Nanobody side-chain swaps against UPF0235 protein FD142_1289

The starting design is a nanobody modelled against the side of a helix in the bacterial UPF0235 protein FD142_1289. All structures and binding effects described here are computed, and however plausible, none has been measured.

Target: MIATETGSNWLRPLADGVEIILHIQPGACRTEIVGPRGDALKVRVAARAVDGAANEALLDFLAQCLGLRRRAVRILRGELSRHKAIWAAIGPDVAIRRLMGTT

Starting nanobody: QVQLQESGGGLVQAGGSLRLSCAASGSTIEGYIAGWYRQAPGKQREFVAISFGELKVYAGSVKGRFTISRDNAKNTVYLQMNSLEPEDTAVYYCNVASKTTSYWGQGTQVTVSA

Computed backbone of the complex, before any changes:
């Protein structure tokens, strides 16, 4: 109920950036943003598992996509899950453009 | 090349409503990221609302009061502004953007009196 209020399913603004909800598909040949899927942004990752090394690679990839330093991107929830909440220190409009414009 | 023209601004009392329109010409805006921004005197331009596909995102200060929408057949983006407050006073700008391009309107003044 709360998640359906005003259209945003996979990205919401926070006071200091944005929260991005990801669905991770491991085992891909390369890391890439696939696109919105339901309430999440689907991302393929080159790692075979969802672990610490895979998370660091994902965060490096996202920082590069968003044009941010690595410290400006963090996992908020779901560190060992395919469903992750990511914080990024960026405005929601710029985030959407950079995440969607690279596909 | 896309050209954008905002309309619908004006003077309104607090608690009132306005609907802004942004008519695009030159090319269809379907598939673009559409948005509204505003700039009050002495402040930096700030994000108000953005629409891309099914995703709609609002600044916290306007969530629940403002609604972005678009009509692709009319090549037009709208901002419905309800429960207006004096703090909403600003020039409102329409923006349409893709990966490599960004187009801006010239802005429309919204003034909310106490």
């Amino acid at each position: 109920m709360i998640a359906t209020e005003t259209g945003s399913n996979w990205l919401r603004p926070l006071a200091d950036g944005v929260e991005i909800i990801l669905h991770i598909q491991p085992g891909a040949c390369r890391t890439e943003i696939v696109g919105p899927r339901g309430d999440a942004l689907k991302v393929r990752v080159a790692a075979r598992a969802v672990d610490g090394a895979a998370n660091e690679a994902l965060l490096d990839f996202l920082a590069q996509c968003l044009g941010l330093r690595r410290r400006a991107v963090r996992i908020l929830r779901g560190e060992l899950s395919r469903h992750k909440a990511i914080w990024a220190a960026i405005g929601p409009d710029v985030a959407i453009r950079r995440l969607m414009g690279t596909t | 090349q896309v050209q954008l023209q905002e309309s619908g601004g004006g003077l309104v009392q607090a608690g009132g409503s306005l609907r802004l329109s942004c008519a695009a010409s030159g090319s269809t805006i379907e598939g673009y990221i559409a948005g509204w921004y505003r700039q009050a005197p002495g402040k930096q331009r700030e994000f108000v609302a953005i629409s891309f596909g099914e995703l709609k995102v609002y600044a916290g200060s306007v969530k629940g009061r403002f609604t972005i929408s678009r009509d692709n057949a009319k090549n037009t983006v709208y901002l419905q502004m309800n429960s207006l407050e004096p703090e909403d006073t600003a020039v409102y700008y329409c923006n349409v953007a893709s990966k490599t391009t960004s187009y801006w309107g010239q802005g429309t003044q919204v003034t909310v009196s106490a």

Numbering runs sequentially along each chain and follows no antibody scheme. On the target helix, Pro92 meets binder framework residue Phe47, while Asp93 hydrogen-bonds to framework Tyr37. Binder Ile33 (CDR1) and Ile50, Phe52 and Leu55 (CDR2) surround target Ile96. Binder Val57 reaches target Pro92 and strand residues Leu11 and Pro13, and Lys99 (CDR3) rests on Gly101 in the target's tail. Each mutant carries swaps in the binder and is compared with the parent, the best design up to that point.

Mutant 1. The swaps are p.Phe52Leu and p.Leu55Phe. In the parent, Phe52 contacts target Ile96 and Met100, and Leu55 contacts target Ser8, Trp10 and Ile96. The pair is a predicted loss for binding and is dropped. The binder shifts, with Phe55 keeping the old partners and Leu52 losing Ile96. The ring may fit poorly at 55, though neither swap is isolated.

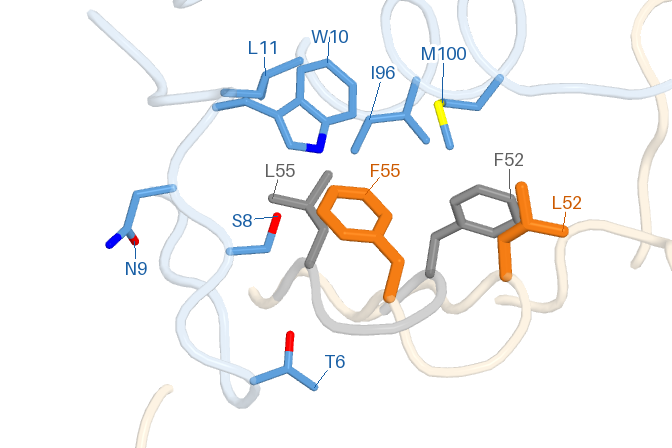
Swaps p.Leu55Phe and p.Phe52Leu near target Trp10, Ile96 and Met100, with old side chains gray, new ones orange and target residues blue. Each close-up shows one of several predicted models, with close polar atoms joined by dashes; the discussion ignores those that don't recur across predictions.

Mutant 2. Here p.Phe52Trp enlarges the ring on target Ile96 and Met100, and p.Ser98Gln lengthens a CDR3 residue that grazes target Arg97. If these go ahead, the parent is expected to remain the better binder, so it stays. Trp52 additionally reaches target Trp10 and Pro36, while Gln98 only brushes Met100. The pose moves, suggesting that the extra bulk displaces the binder.

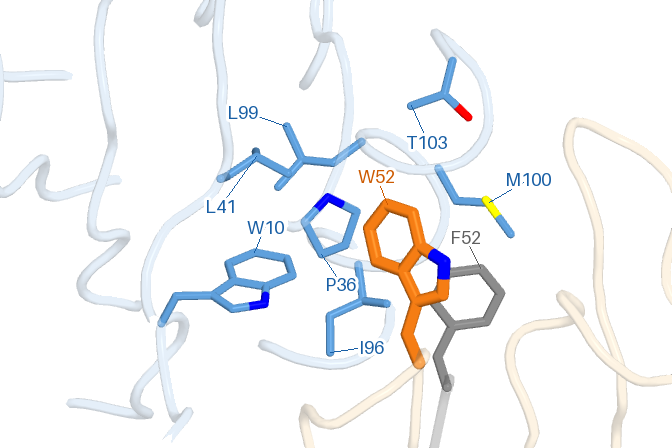
Swap p.Phe52Trp with target Trp10, Pro36, Ile96 and Met100.

Mutant 3. This combines p.Ser98Trp, at the edge of target Arg97, with p.Lys99Thr, where lysine lies on target Gly101. The model expects binding to fall sharply, and both are discarded. No reliable pose emerges. A large ring could crowd the target's tail, or threonine could be too short to reach it.

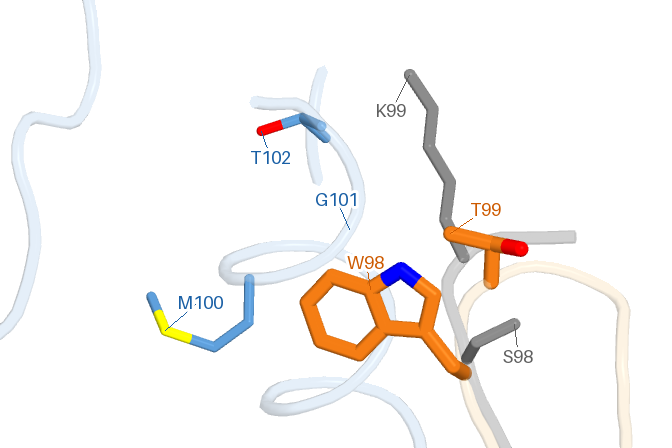
Swaps p.Lys99Thr and p.Ser98Trp beside target Met100, Gly101 and Thr102.

Mutant 4. The swaps are p.Ile33Leu, where isoleucine touches target Ile96 and Arg97, and p.Ser102Gln, where serine skims Arg97. Should they be adopted, the target is predicted to be held more tightly, and this mutant becomes the parent. Leu33 adds target Asp93, Gln102 settles against Arg97, and binder Leu55 picks up target Asn9. Better coverage of the helix is the likely reason, with either swap possibly responsible.

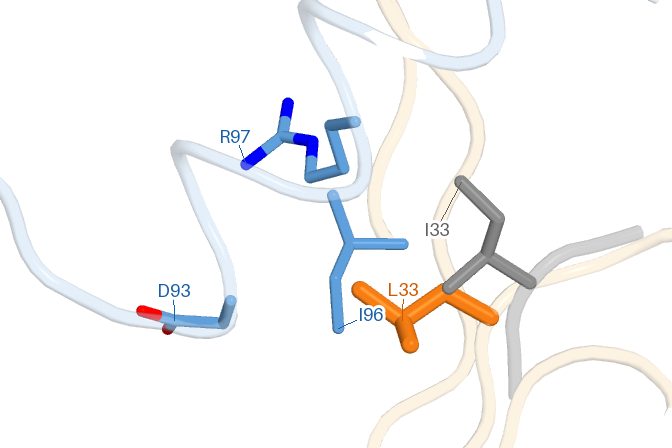
Swap p.Ile33Leu with target Asp93, Ile96 and Arg97.

Mutant 5. The single swap p.Glu54Leu removes a CDR2 charge lying against target Gly7. With it, computed binding comes out about equal to the parent's, and Glu54 stays. Leu54 only just reaches target Ser8. This spot on the rim probably gains little from either the charge or a hydrophobic group.

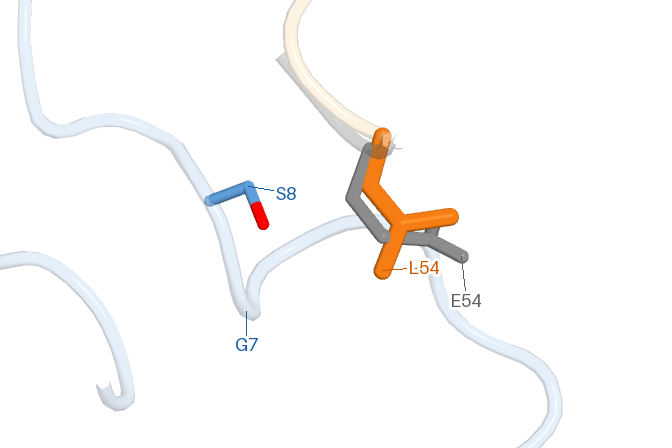
Swap p.Glu54Leu next to target Gly7 and Ser8.

Mutant 6. In p.Leu55Met the outgoing leucine touches target Asn9, Trp10 and Ile96, and in p.Ser98Gly the serine has a hydrogen bond to target Arg97 involving backbone. Together they are a modelled loss for binding and are set aside. The pose shifts, Met55 trades target Asn9 for Leu11, Gly98 lacks the hydrogen bond, and binder Gln102 leaves Arg97. Added flexibility at either site may loosen the fit.

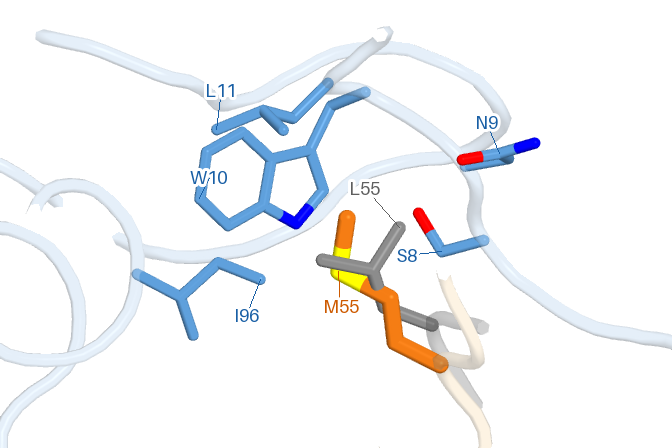
Swap p.Leu55Met among target Asn9, Trp10, Leu11 and Ile96.

Mutant 7. Here p.Ile50Glu replaces a residue covering target Pro92, Asp93 and Ile96, and p.Lys99Trp replaces one along target Gly101 and Thr102. If they go ahead, the parent is predicted to be by far the better binder, and it is kept. The mutant cannot be placed with confidence. Burying a carboxylate beside Asp93 is plausibly costly, and the tryptophan may clash too.

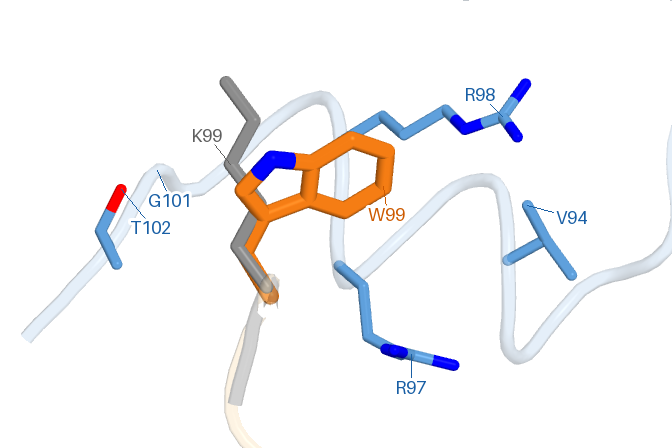
Swap p.Lys99Trp, overlaid on the parent's pose, near target Arg98, Gly101 and Thr102.

Mutant 8. This pairs p.Leu33Lys, at the contact with target Asp93, Ile96 and Arg97, with p.Phe52Leu, at the contact with target Ile96 and Met100. The model expects binding to drop steeply, so neither is retained. The pose is uncertain. Lysine would bring positive charge to hydrophobic Ile96 and like-charged Arg97, a likely penalty, although Leu52 may contribute.

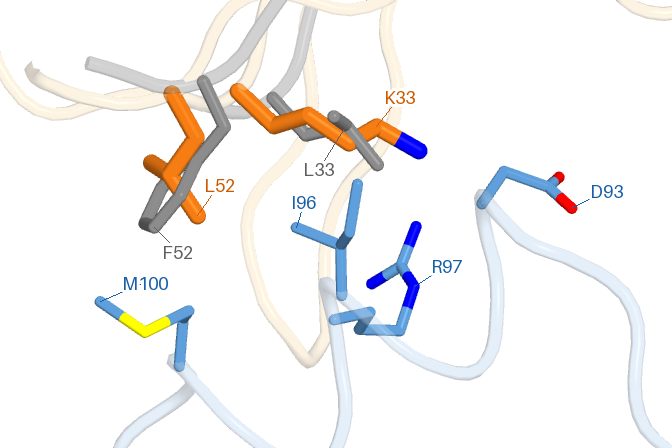
Swaps p.Leu33Lys and p.Phe52Leu with target Asp93, Ile96, Arg97 and Met100.

Mutant 9. On its own, p.Leu55Tyr alters the residue lodged among target Asn9, Trp10 and Ile96. Should it be adopted, the predicted hold on the target is much weaker, so Leu55 stays. No dependable arrangement is found. The site appears poorly suited to a long, rigid ring tipped with a hydroxyl.

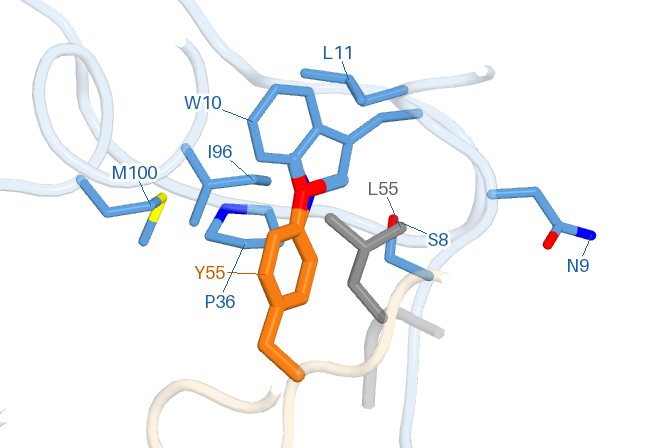
Swap p.Leu55Tyr among target Asn9, Trp10, Pro36 and Ile96.

Mutant 10. The lone swap p.Phe52Ala removes the ring lying on target Ile96 and Met100. With it, predicted binding comes out stronger than the parent's, and the mutant takes over. Ala52 scarcely meets Ile96, but its neighbours rearrange: binder Phe47 gains target Asp93, Val57 gains Ile96, and Lys99 gains target Arg98. Meanwhile binder Leu33 loses Asp93 and Ile50 loses Pro92. The ring may have been obstructing a better overall seating, despite its own contacts.

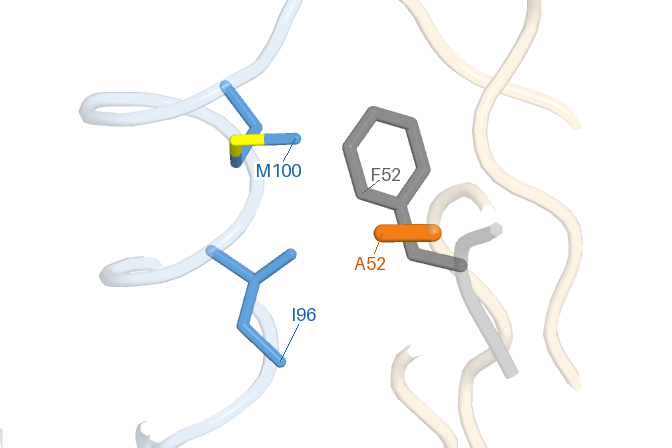
Swap p.Phe52Ala opposite target Ile96 and Met100.

Mutant 11. The swaps are p.Gly31Ile, in CDR1 at the fringe of target Thr102, and p.Ile50Lys, where isoleucine sits on target Asp93 and Ile96. They are a heavy predicted loss for binding and go no further. No convincing complex forms. Lysine might seem a partner for Asp93, but it probably spoils the hydrophobic cover over Ile96. Losing glycine could also strain CDR1.

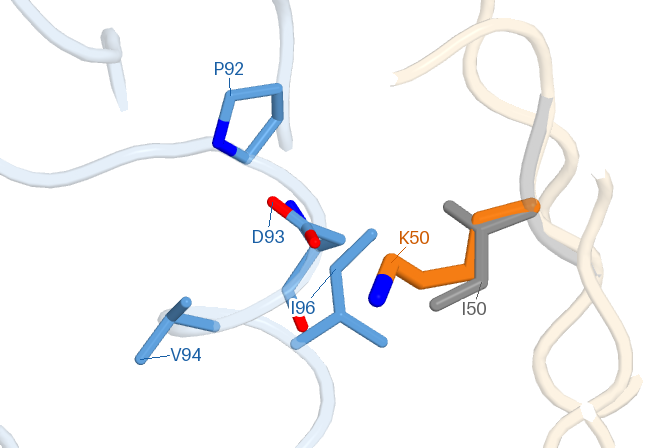
Swap p.Ile50Lys, placed on the parent's pose, with target Pro92, Asp93 and Ile96.

Mutant 12. Here p.Ile50Gln changes the same contact with target Asp93 and Ile96, while p.Gln102Arg changes the residue against target Arg97. If these go ahead, the parent is expected to bind far better, and it remains. The model settles on no trustworthy pose. Even a neutral amide may be too polar at 50, and the new arginine may repel Arg97.

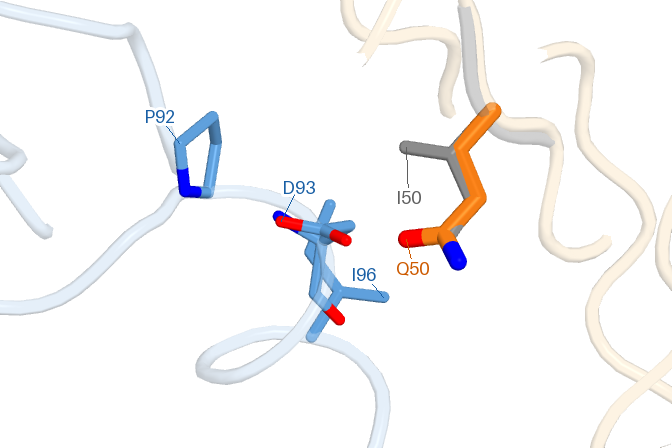
Swap p.Ile50Gln, superposed on the parent's pose, near target Pro92, Asp93 and Ile96.

Mutant 13. Swap p.Leu55Ile moves only the branch point of the side chain touching target Asn9, Trp10 and Ile96. The model expects binding to fall, so leucine is retained. Ile55 contacts target Ser8 and Trp10 but misses Asn9 and Ile96. Leucine's shape seems to matter for spanning the target's loop and helix.

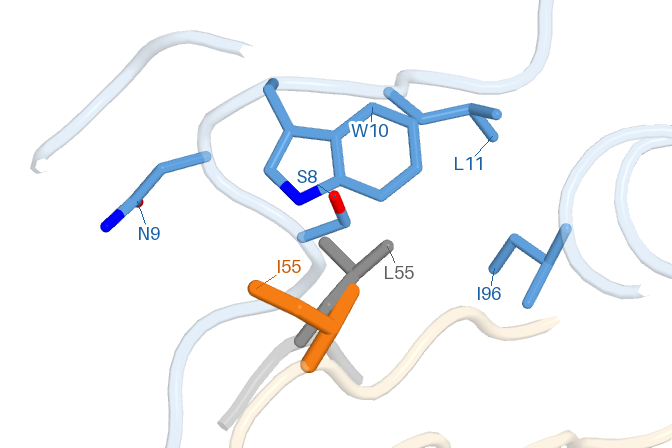
Swap p.Leu55Ile with target Ser8, Asn9, Trp10 and Ile96.

Mutant 14. In p.Leu33Val the leucine touches target Ile96 and Arg97. In p.Lys99Arg the lysine lies along target Arg98, Gly101 and Thr103, its backbone hydrogen-bonded to that of Thr102. Should both be adopted, the target is expected to be held more weakly, and the parent stands. Val33 keeps both partners, while Arg99 packs only on Gly101 and bonds to its backbone. Reduced contact with the tail may be the cause, though the smaller valine could share in it.

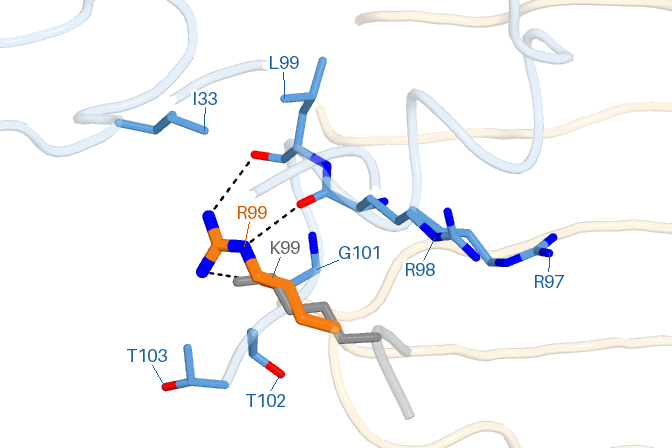
Swap p.Lys99Arg near target Arg98, Gly101, Thr102 and Thr103.

Mutant 15. This combines p.Glu30Ser, at a CDR1 position with no consistent target contact, and p.Ser98Thr, where serine lightly touches target Arg97, Gly101 and Thr102. With these, modelled binding comes out stronger than the parent's, and both are carried forward. Neither site changes partners, although binder Leu33 now reaches target Gly101. The contacts do little to explain the gain or assign it to one swap.

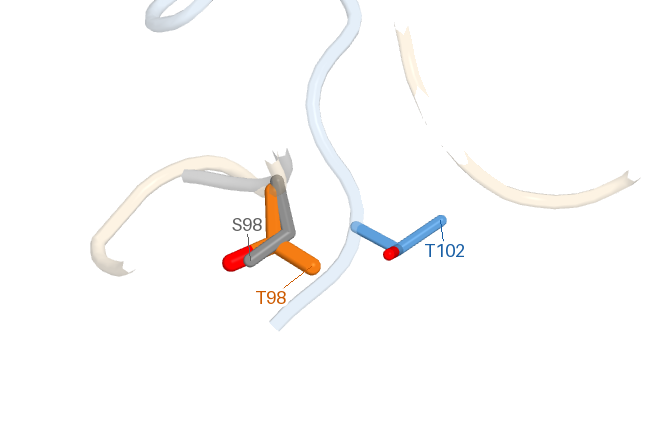
Swap p.Ser98Thr beside target Thr102.

Mutant 16. Here p.Ile50Leu reshapes the contact with target Asp93 and Ile96, and p.Lys99Gly removes the side chain running along target Arg98, Gly101 and Thr103. The pair is a large computed loss for binding and is rejected. Leu50 keeps its partners, but Gly99 has only a backbone hydrogen bond to Thr103. Binder Tyr37 and Asn95 gain hydrogen bonds to target Arg97, while Gln102 leaves it and Val57 leaves target Leu11. The missing lysine packing is a likely cause, though Leu50 is not cleared.

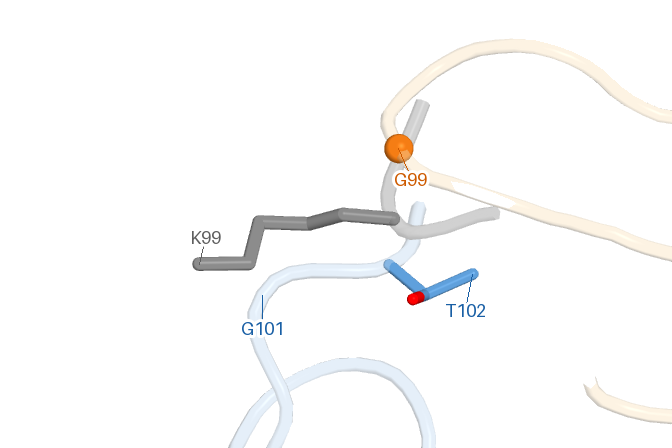
Swap p.Lys99Gly near target Gly101 and Thr102, with the parent laid onto the mutant's pose.

Mutant 17. The swaps are p.Leu33Asp, where leucine covers target Ile96, Arg97 and Gly101, and p.Leu55Ile, at the contact with target Asn9, Trp10 and Ile96. If they go ahead, the parent is predicted to be much the better binder, so it stays. No pose is well supported. Ile55 alone does less predicted harm in mutant 13, suggesting that aspartate is unwelcome at 33 despite nearby Arg97.

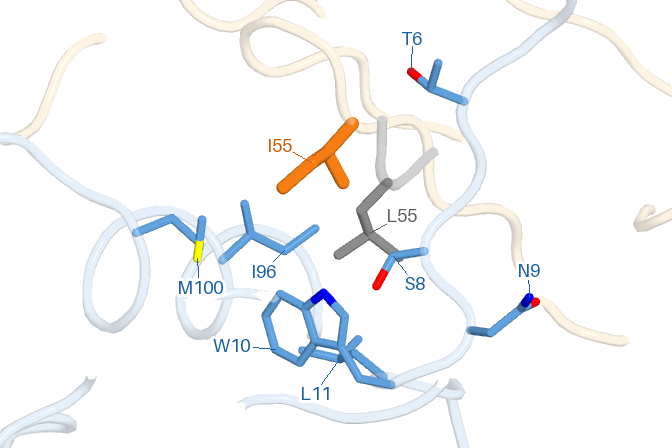
Swap p.Leu55Ile among target Ser8, Asn9, Trp10 and Ile96.

Mutant 18. This joins p.Leu55Trp, facing target Asn9, Trp10 and Ile96, to p.Val57Trp, where valine touches target Leu11, Pro13 and Ile96. The model expects binding to fall, and neither is kept. Trp55 exchanges target Ile96 for Pro36. Trp57 spreads from Asn9 to Met100, hydrogen-bonding to Asn9 and the Leu11 backbone. However, the binder shifts and its Leu33 loses target Gly101, so the rings probably gain contacts at the expense of overall fit.

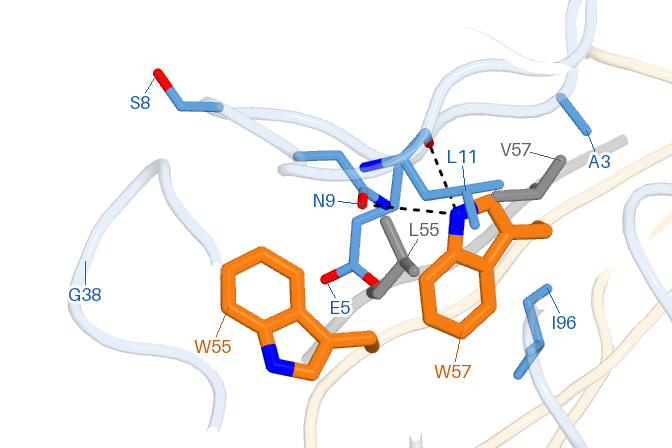
Swaps p.Val57Trp and p.Leu55Trp with target Ser8, Asn9, Leu11 and Ile96.

Mutant 19. Here p.Leu55Ser shortens the residue on target Asn9, Trp10 and Ile96, and p.Thr98Ile replaces a threonine that brushes target Arg97, Gly101 and Thr102. Should these be adopted, the modelled hold on the target is far weaker, and the parent is unchanged. The binder finds no reliable position. Serine probably leaves a gap between Trp10 and Ile96, and Ile98 may add crowding.

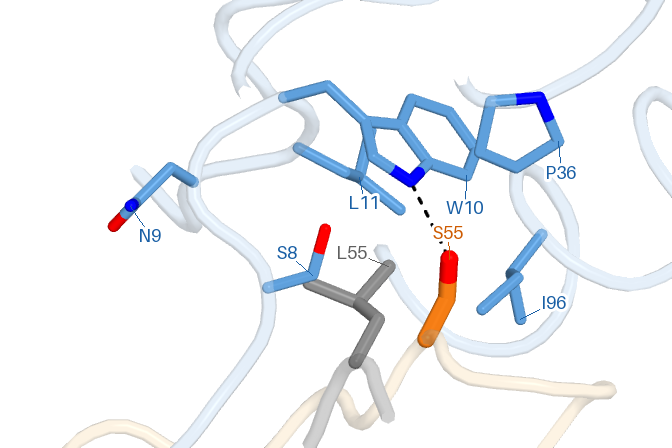
Swap p.Leu55Ser with target Asn9, Trp10 and Ile96.

The best design overall is mutant 15, carrying p.Glu30Ser, p.Ile33Leu, p.Phe52Ala, p.Ser98Thr and p.Ser102Gln. It is predicted to bind far better than the starting design, with a confidently modelled interface.

Final nanobody: QVQLQESGGGLVQAGGSLRLSCAASGSTISGYLAGWYRQAPGKQREFVAISAGELKVYAGSVKGRFTISRDNAKNTVYLQMNSLEPEDTAVYYCNVATKTTQYWGQGTQVTVSA

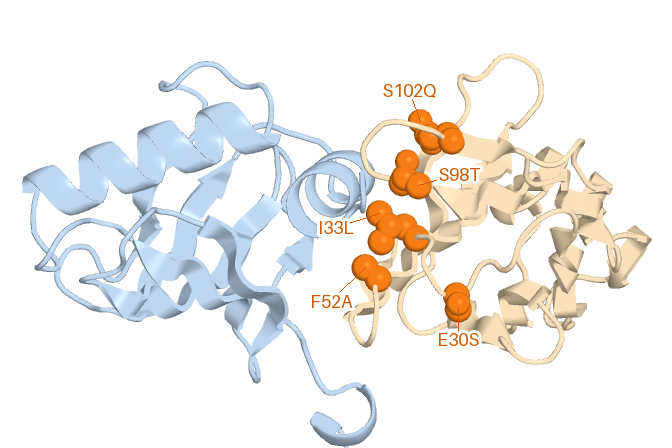
The final complex, with the target pale blue, the binder pale orange and the side chains that differ from the start as orange spheres.

For this target, the predictions favor medium-sized aliphatic side chains around its Ile96, supplied by binder Leu33, Ile50, Leu55 and Val57, with a small alanine at 52. The case for leucine at 55 is the most direct, since tyrosine and isoleucine each lower predicted binding alone. Binder Tyr37 and Phe47 meet the start of the target helix, where Tyr37 hydrogen-bonds to Asp93, though neither is varied here.

At the other end, the predictions favor binder Lys99 along the target's tail, Gln102 against target Arg97, and a modest polar residue such as threonine at 98. These preferences, like those at 33, 50 and 57 and for Ser30, rest on paired swaps and are less certain. Binder position 54 appears tolerant.

The predictions weigh against charge at binder position 33, charged or polar groups at 50, replacing Lys99, and large rings at 52, 55 or 57. They favor side chains that let the whole binder sit well on the helix over bulkier ones that simply touch more of the target.